Mutations in a minibinder modelled against HU-beta

The surface covered on HU-beta, a bacterial DNA-binding protein, was a largely hydrophobic patch formed by helices and a neighbouring sheet, with charged side chains around its rim. The binder was a helical miniprotein of 87 residues. All structures and binding outcomes here were computed, and none was measured.

Target sequence: MNKAELINAIAAESGLSKADSKKALEAFVSSVTNALKGGDKVSLVGFGTFAVSERAERTGINPSTKQAITIPAKKVAKFKAGAELSEAVE

Starting binder sequence: SMKEELRKKFEEIKEYIKKGKAKKAIDVFSELVEELPLEHVIIMALFLWILLKMKKKGASEKKFNFMLKAFEKEFEEALEEVEKEEQ

Structure prediction before any mutation:
Amino acid sequence: MNKAELINAIAAESGLSKADSKKALEAFVSSVTNALKGGDKVSLVGFGTFAVSERAERTGINPSTKQAITIPAKKVAKFKAGAELSEAVE
Amino acid sequence: SMKEELRKKFEEIKEYIKKGKAKKAIDVFSELVEELPLEHVIIMALFLWILLKMKKKGASEKKFNFMLKAFEKEFEEALEEVEKEEQ
């Protein structure tokens, strides 16, 4: 992952080196991703809540052919900012 | 198309960030993320938070624009991944 500007901001705020900040960012993204794929919500006080919802498989109608079609299940990401994030940036 | 809708939402987010309208930027972002790959969503949320804080603190235009371009790059990478899945 090469997110130089984000890594620089993390380093400036934390006092970590850029190399350590890159590792921290990569570990954060990986850990949150794995938790969400495992079915957990991830709430970070002062930031927000990440979640994954699944839209269930369902039957739809093709409007052109009038034939039933299967709409496959899909996992979708959700994020909601915490109150602190909203207040901090207003 | 889906792609065009996503680009429109992203442009709205950028405009709200530039205007300092944090609530509106966050609301549009929350709509956009449901259509993007999860890892990109996590990174984009961090960019969004930093950009909004930079706007509130009055960060230099140069620093803000560098960060905004990085946000754009992350979105474009996410969109490319969505396009590959559609073929």
């Amino acid at each position: 992952m090469n997110k130089a500007e984000l890594i620089n901001a993390i380093a400036a705020e934390s006092g970590l080196s850029k190399a350590d900040s890159k590792k921290a960012l990569e570990a954060f993204v990986s850990s949150v991703t794995n938790a969400l794929k495992g079915g957990d919500k991830v709430s970070l006080v002062g930031f927000g809540t990440f979640a994954v919802s699944e839209r269930a498989e369902r039957t739809g109608i093709n409007p052109s052919t009038k034939q039933a079609i299967t709409i496959p299940a899909k996992k979708v990401a959700k994020f909601k900012a915490g109150a602190e994030l909203s207040e901090a940036v207003e | 198309s889906m792609k065009e809708e996503l680009r429109k939402k992203f442009e709205e987010i950028k405009e709200y960030i530039k205007k300092g309208k944090a609530k509106k930027a966050i609301d549009v972002f929350s709509e956009l993320v449901e259509e993007l790959p999860l890892e990109h969503v996590i990174i984009m949320a961090l960019f969004l938070w930093i950009l909004l804080k930079m706007k509130k603190k009055g960060a230099s235009e140069k620093k803000f624009n560098f960060m905004l371009k990085a946000f754009e790059k992350e979105f474009e990478e996410a969109l490319e991944e969505v396009e590959k899945e559609e073929q």

The starting sequence, for which no reliable pose was found, served as the initial working design. The first candidate put asparagine in place of Ile42 and lysine in place of Leu46, both in binder helix 3. It was predicted to bind more weakly and also lacked a settled pose. Losing hydrophobic surface may have hurt, but there were no contacts to confirm that.

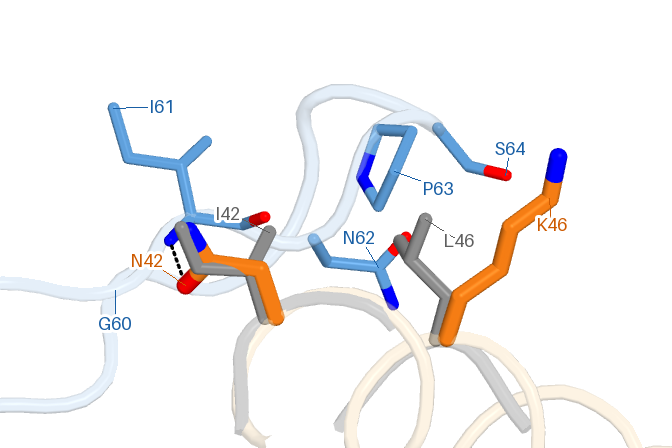
Asn42 and Lys46 near target residues Gly60 to Ser64, with the old binder laid onto the new pose, old side chains gray, new ones orange and target residues blue. Each close-up shows one of several predicted models, with close polar atoms joined by dashes; the text goes by what most predictions agree on, which may be fewer bonds.

Isoleucine in place of Glu34 in helix 2 came with arginine in place of Met67 in helix 4. Predicted binding weakened, and an uncertain pose left the cause unknown.

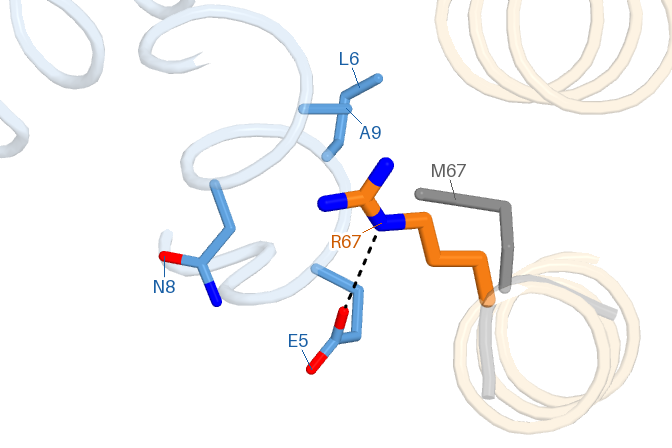
Arginine in place of Met67, near target Glu5, Leu6, Asn8 and Ala9.

Another candidate carried methionine in place of Ile42 and tyrosine in place of Ala45, adding bulk to helix 3. It was predicted to bind more weakly, with no dependable contacts to explain why.

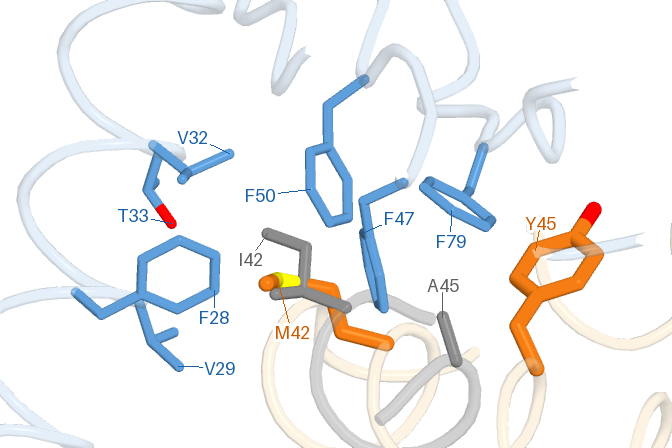
Methionine and tyrosine at binder positions 42 and 45, near target Phe28, Phe47, Phe50 and Phe79.

Phenylalanine in place of Trp49 in helix 3 was paired with glutamine in place of Glu77 in helix 4. Predicted binding hardly changed and the pose stayed unresolved, so the starting sequence remained the working design.

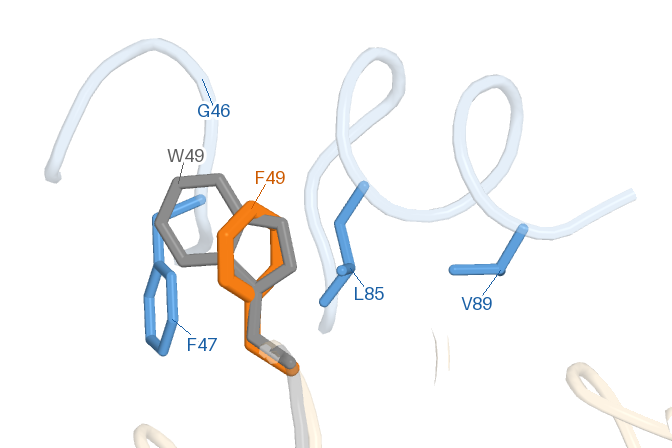
Phenylalanine in place of Trp49, near target Phe47, Leu85 and Val89.

Next came asparagine in place of Ser30 in helix 2 and tyrosine in place of Leu38 in helix 3. This candidate was predicted to bind more tightly, took a well-defined pose and became the working design. Asn30 lay against target Lys78 and Phe79 and hydrogen-bonded to the Phe79 backbone, while Tyr38 nestled among target Leu36, Lys37, Val52 and Ala77. An amide reaching the strand and a broad ring spanning helix and sheet plausibly anchored the binder, though their contributions could not be separated.

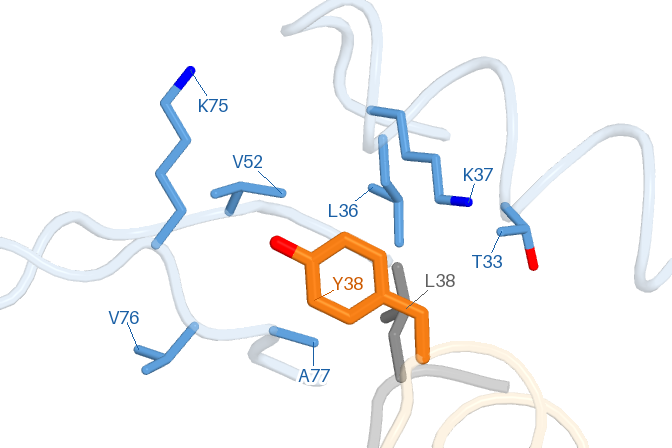
Tyrosine in place of Leu38, among target Leu36, Lys37, Val52 and Ala77.

Leucine was then tried in place of Glu39, a helix 3 residue resting on target Val29 and Thr33. The candidate was predicted to bind more weakly, and its pose became uncertain. The old contacts did not explain this, since leucine might have seemed suited to a neighbouring valine.

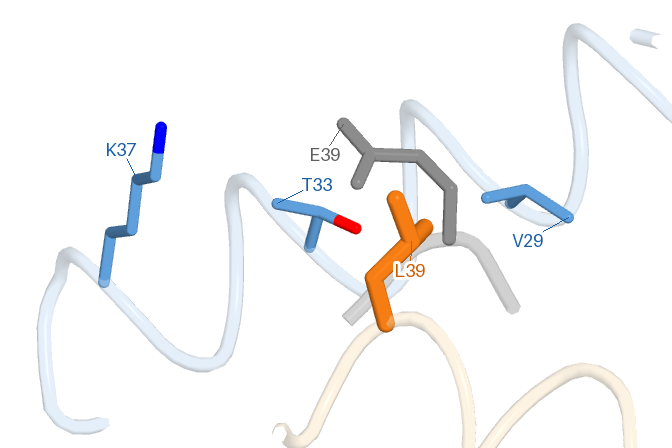
Leucine in place of Glu39, near target Val29, Thr33 and Lys37.

Arginine in place of Glu35 accompanied leucine in place of Ile42. Glu35, in helix 2, had formed salt bridges with target Arg55 and Lys74, and Ile42 had sat among target Phe28, Val29, Val32, Thr33 and Phe50. The pair was predicted to bind far more weakly, with no reliable pose. Arginine probably faced repulsion from the basic residues, and leucine's different branching may also have fitted the pocket poorly.

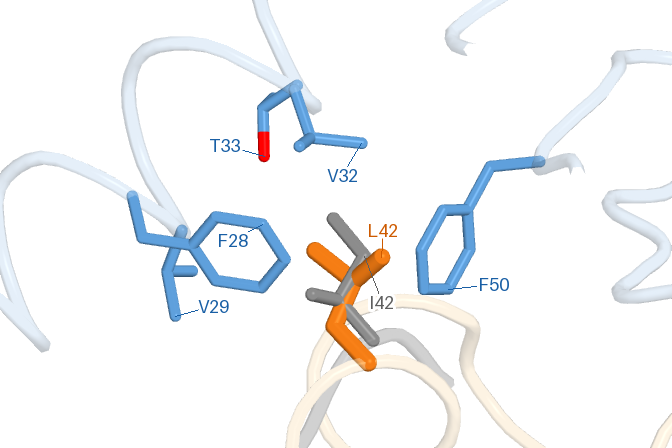
Leucine in place of Ile42, among target Phe28, Val29, Val32, Thr33 and Phe50.

Further along helix 3, methionine went in place of Trp49 and arginine in place of Lys56. Trp49 had touched target Phe47 and Leu85, and Lys56 had hydrogen-bonded to the backbone of target Glu84. Predicted binding was about the same, and neither mutation was kept. Met49 held both contacts and added target Phe79 and Ala81, whereas Arg56 only grazed target Glu84 and Leu85. Binder Glu35 lost its bridge to target Lys74 and binder Leu52 left target Leu85, so gains and losses may have cancelled.

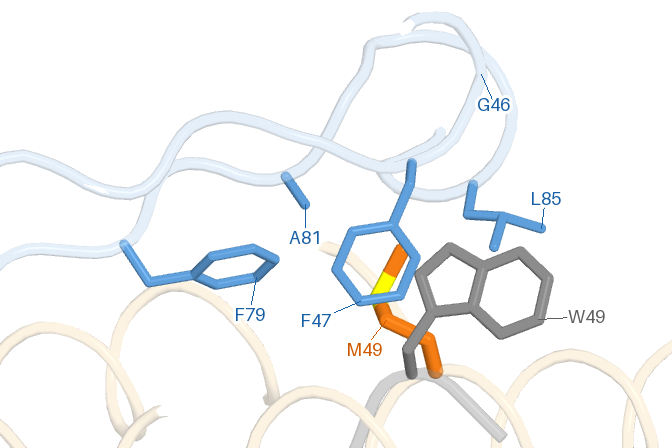
Methionine in place of Trp49, near target Phe47, Phe79, Ala81 and Leu85.

Phenylalanine was tested alone in place of Ala45, whose methyl group had met target Phe50 and Phe79. The candidate was predicted to bind more weakly and could not be placed with confidence. The helix probably lay too close to those rings to admit another.

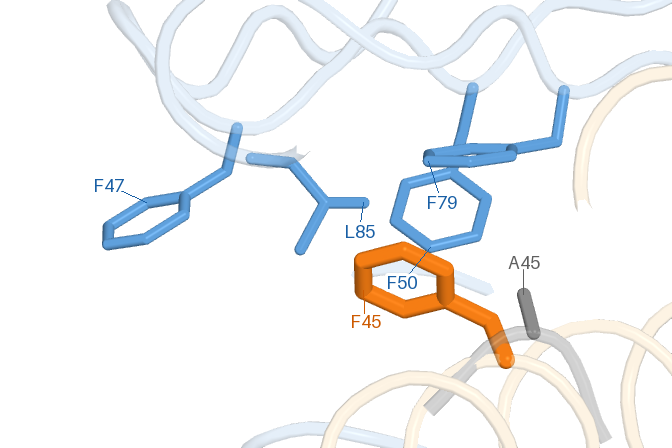
Phenylalanine in place of Ala45, facing target Phe47, Phe50, Phe79 and Leu85.

Tyrosine in place of Trp49 offered a smaller aromatic group to target Phe47 and Leu85. Predicted binding was essentially unchanged, and tryptophan stayed. Tyr49 kept both partners, while target Leu85 gained a contact with binder Ile26 and lost one with binder Lys53. The full indole ring appeared dispensable.

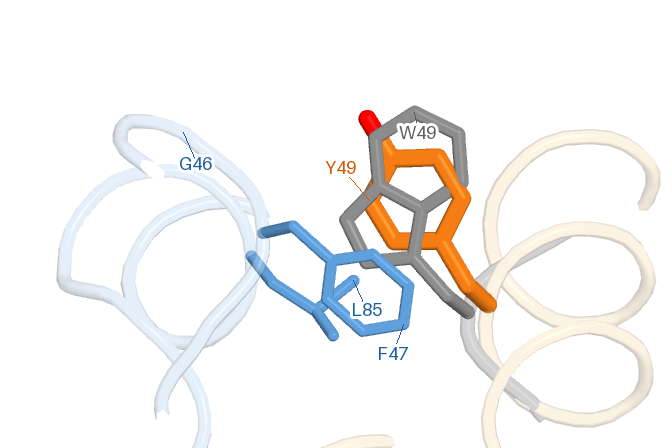
Tyrosine in place of Trp49, beside target Gly46, Phe47 and Leu85.

In helix 2, isoleucine went in place of Val33, which had only brushed target Ala77. The candidate was predicted to bind more tightly and became the working design. Ile33 pressed against target Ala77 and Lys78, and binder Glu77 picked up target Met1. The extra carbon likely closed a small gap over the strand.

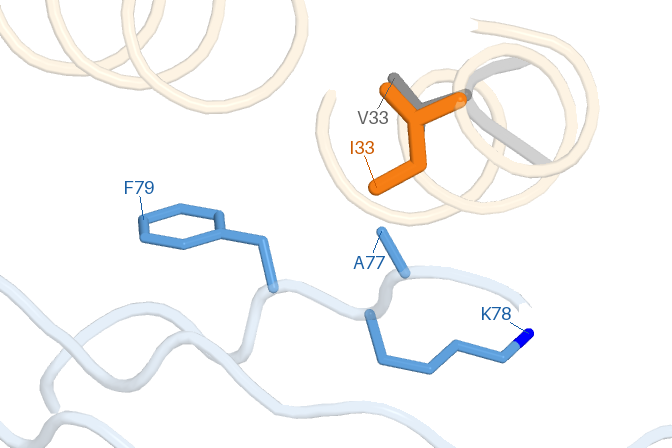
Isoleucine in place of Val33, beside target Ala77, Lys78 and Phe79.

Valine in place of Glu34 was combined with histidine in place of Trp49. Glu34 had formed salt bridges with target Arg55 and Lys78, a backbone hydrogen bond to Lys74 and a contact with Val76, while Trp49 had covered target Phe47 and Leu85. Modelled binding was weaker. Val34 retained only the Val76 contact, His49 kept the tryptophan's partners, and binder Glu77 left target Met1. The lost charge pairing seemed the likelier cause, although the more polar histidine could have contributed.

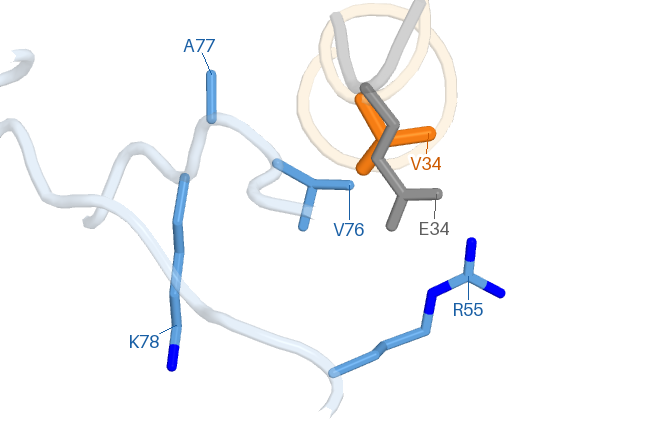
Valine in place of Glu34, near target Arg55, Val76 and Lys78.

The next candidate had methionine in place of Tyr38 and isoleucine in place of Ala45. The tyrosine had spanned target Leu36, Lys37, Val52 and Ala77, and the alanine had faced target Phe50 and Phe79. It was predicted to bind far more weakly. Met38 reached only target Thr33 and Leu36, Ile45 added target Phe47, and binder Phe29 lost target Phe79. Methionine apparently covered less of the sheet, and isoleucine may have wedged the surfaces apart despite its added contact.

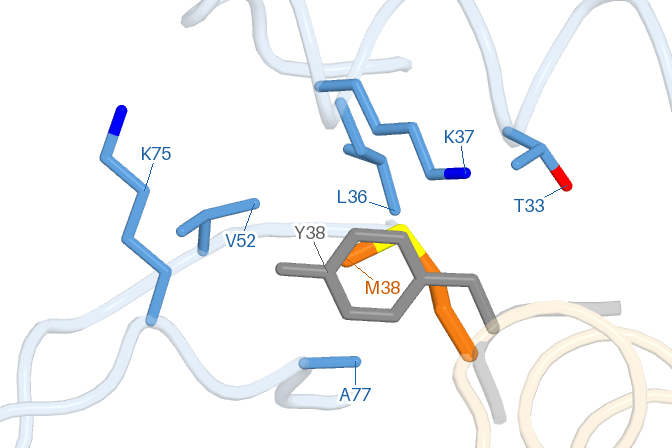
Methionine in place of Tyr38, near target Thr33, Leu36, Val52 and Ala77.

Phenylalanine in place of Glu39 came with arginine in place of Lys53, both in helix 3. Glu39 had rested on target Val29 and Thr33, while Lys53 had formed a salt bridge with target Glu84 and touched Leu85. Predicted binding fell. Phe39 met target Met1 and Val29, Arg53 found no lasting partner, and binder Glu77 lost target Met1. Either the missing salt bridge or the bulky ring could have been responsible.

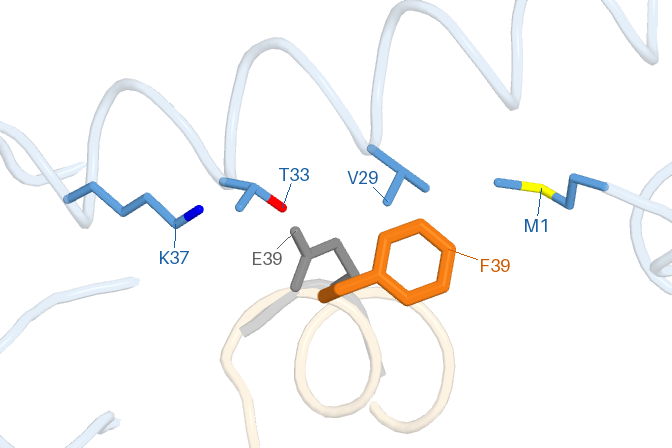
Phenylalanine in place of Glu39, near target Met1, Val29 and Thr33.

Aspartate in place of Glu34 shortened the side chain paired with target Arg55 and Lys78, and phenylalanine in place of Ile42 enlarged the one lodged by target Phe28, Val32 and Phe50. This candidate was predicted to bind far more weakly and had no settled pose. A crowded pocket, a carboxylate falling short, or both could have accounted for it.

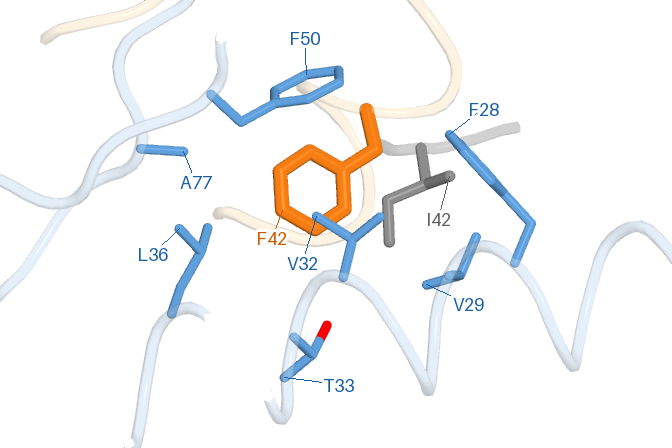
Phenylalanine in place of Ile42, among target Phe28, Val29, Val32 and Phe50.

Methionine went in place of Ile26, which had touched target Ala81 from helix 2, and lysine in place of Leu46, which had lain against target Leu6, Phe28 and Phe47. Predicted binding dropped sharply, and the pose was no longer reliable. Burying a charge among those nonpolar residues was the probable cost, though the methionine's effect was not isolated.

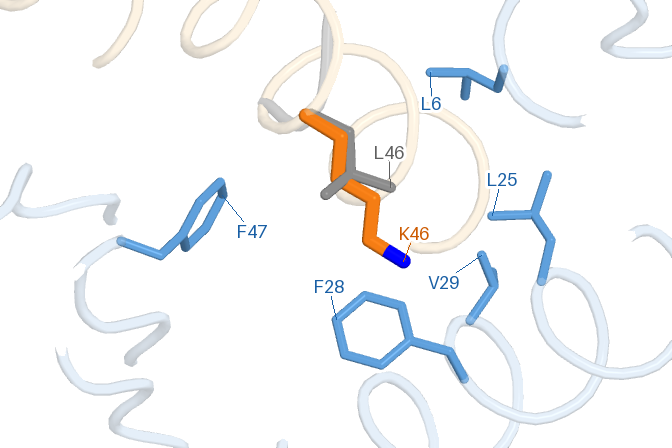
Lysine in place of Leu46, with the variant laid onto the earlier design's pose near target Leu6, Phe28 and Phe47.

Leucine was put in place of both Tyr38 and Trp49, whose rings had covered the target around Leu36, Val52 and Ala77 and around Phe47 and Leu85, respectively. The candidate was predicted to bind far more weakly and lost its defined pose. Because position 49 had tolerated other side chains, and the pose had first appeared alongside Tyr38, removing the tyrosine was the stronger suspect.

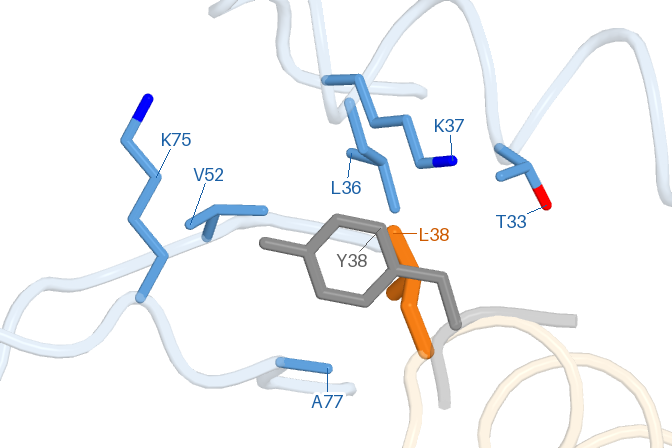
Leucine in place of Tyr38, near target Leu36, Lys37, Val52 and Ala77.

Valine in place of Ile42 was paired with phenylalanine in place of Ile50, also in helix 3. Ile42 had filled the pocket of target Phe28, Val29, Val32, Thr33 and Phe50, whereas Ile50 had scarcely reached target Leu6. The candidate was predicted to bind more tightly, and both mutations were kept. Val42 held all those partners except Thr33, and the binder's new Phe50 spread over target Leu6, Ala9 and Ile10. Binder Glu39 lost target Val29 and Thr33, and binder Glu77 lost target Met1. Better coverage of the target's first helix plausibly outweighed these losses, although valine may also have eased the fit.

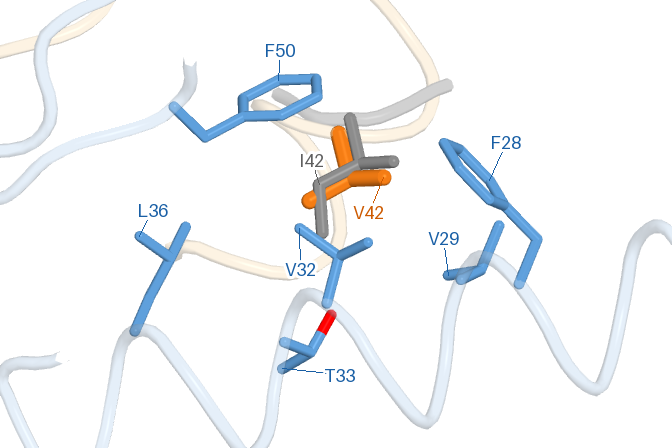
Valine in place of Ile42, among target Phe28, Val29, Val32 and Phe50.

That candidate was the best overall. Carrying Asn30, Ile33, Tyr38, Val42 and Phe50, it had a confidently modelled interface and was predicted to bind far more tightly than the start.

Final binder sequence: SMKEELRKKFEEIKEYIKKGKAKKAIDVFNELIEELPYEHVVIMALFLWFLLKMKKKGASEKKFNFMLKAFEKEFEEALEEVEKEEQ

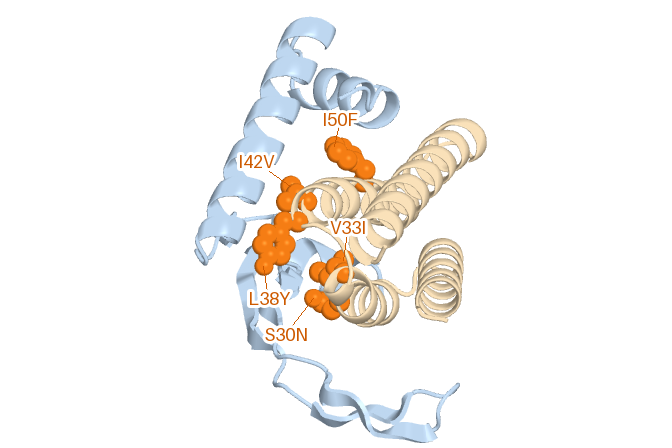
The whole final complex, with the target pale blue, the binder pale orange and side chains that differ from the start as orange spheres.

The predictions favored a closely fitted hydrophobic face on binder helix 3. It had tyrosine at 38 over target Leu36, Val52 and Ala77, a beta-branched valine or isoleucine at 42, a small alanine at 45 against target Phe50 and Phe79, leucine at 46, and phenylalanine at 50 over the target's first helix. Position 49 was more forgiving, accepting tryptophan, tyrosine or methionine. On helix 2, they favored asparagine at 30 for the backbone of target Phe79, isoleucine at 33 over the strand, and glutamates at 34 and 35 facing target Arg55, Lys74 and Lys78. Helix 4 added salt bridges from Glu74 and Glu77 to target Lys3.

The predictions disfavored bulk at binder position 45 and hydrophobic replacements for Glu39, each supported by a single mutation. On the less certain evidence of paired mutations, they also argued against removing the ring at 38, placing a ring at 42, burying a charge at 46, and shortening, neutralizing or reversing the acidic side chains that met the target's basic rim.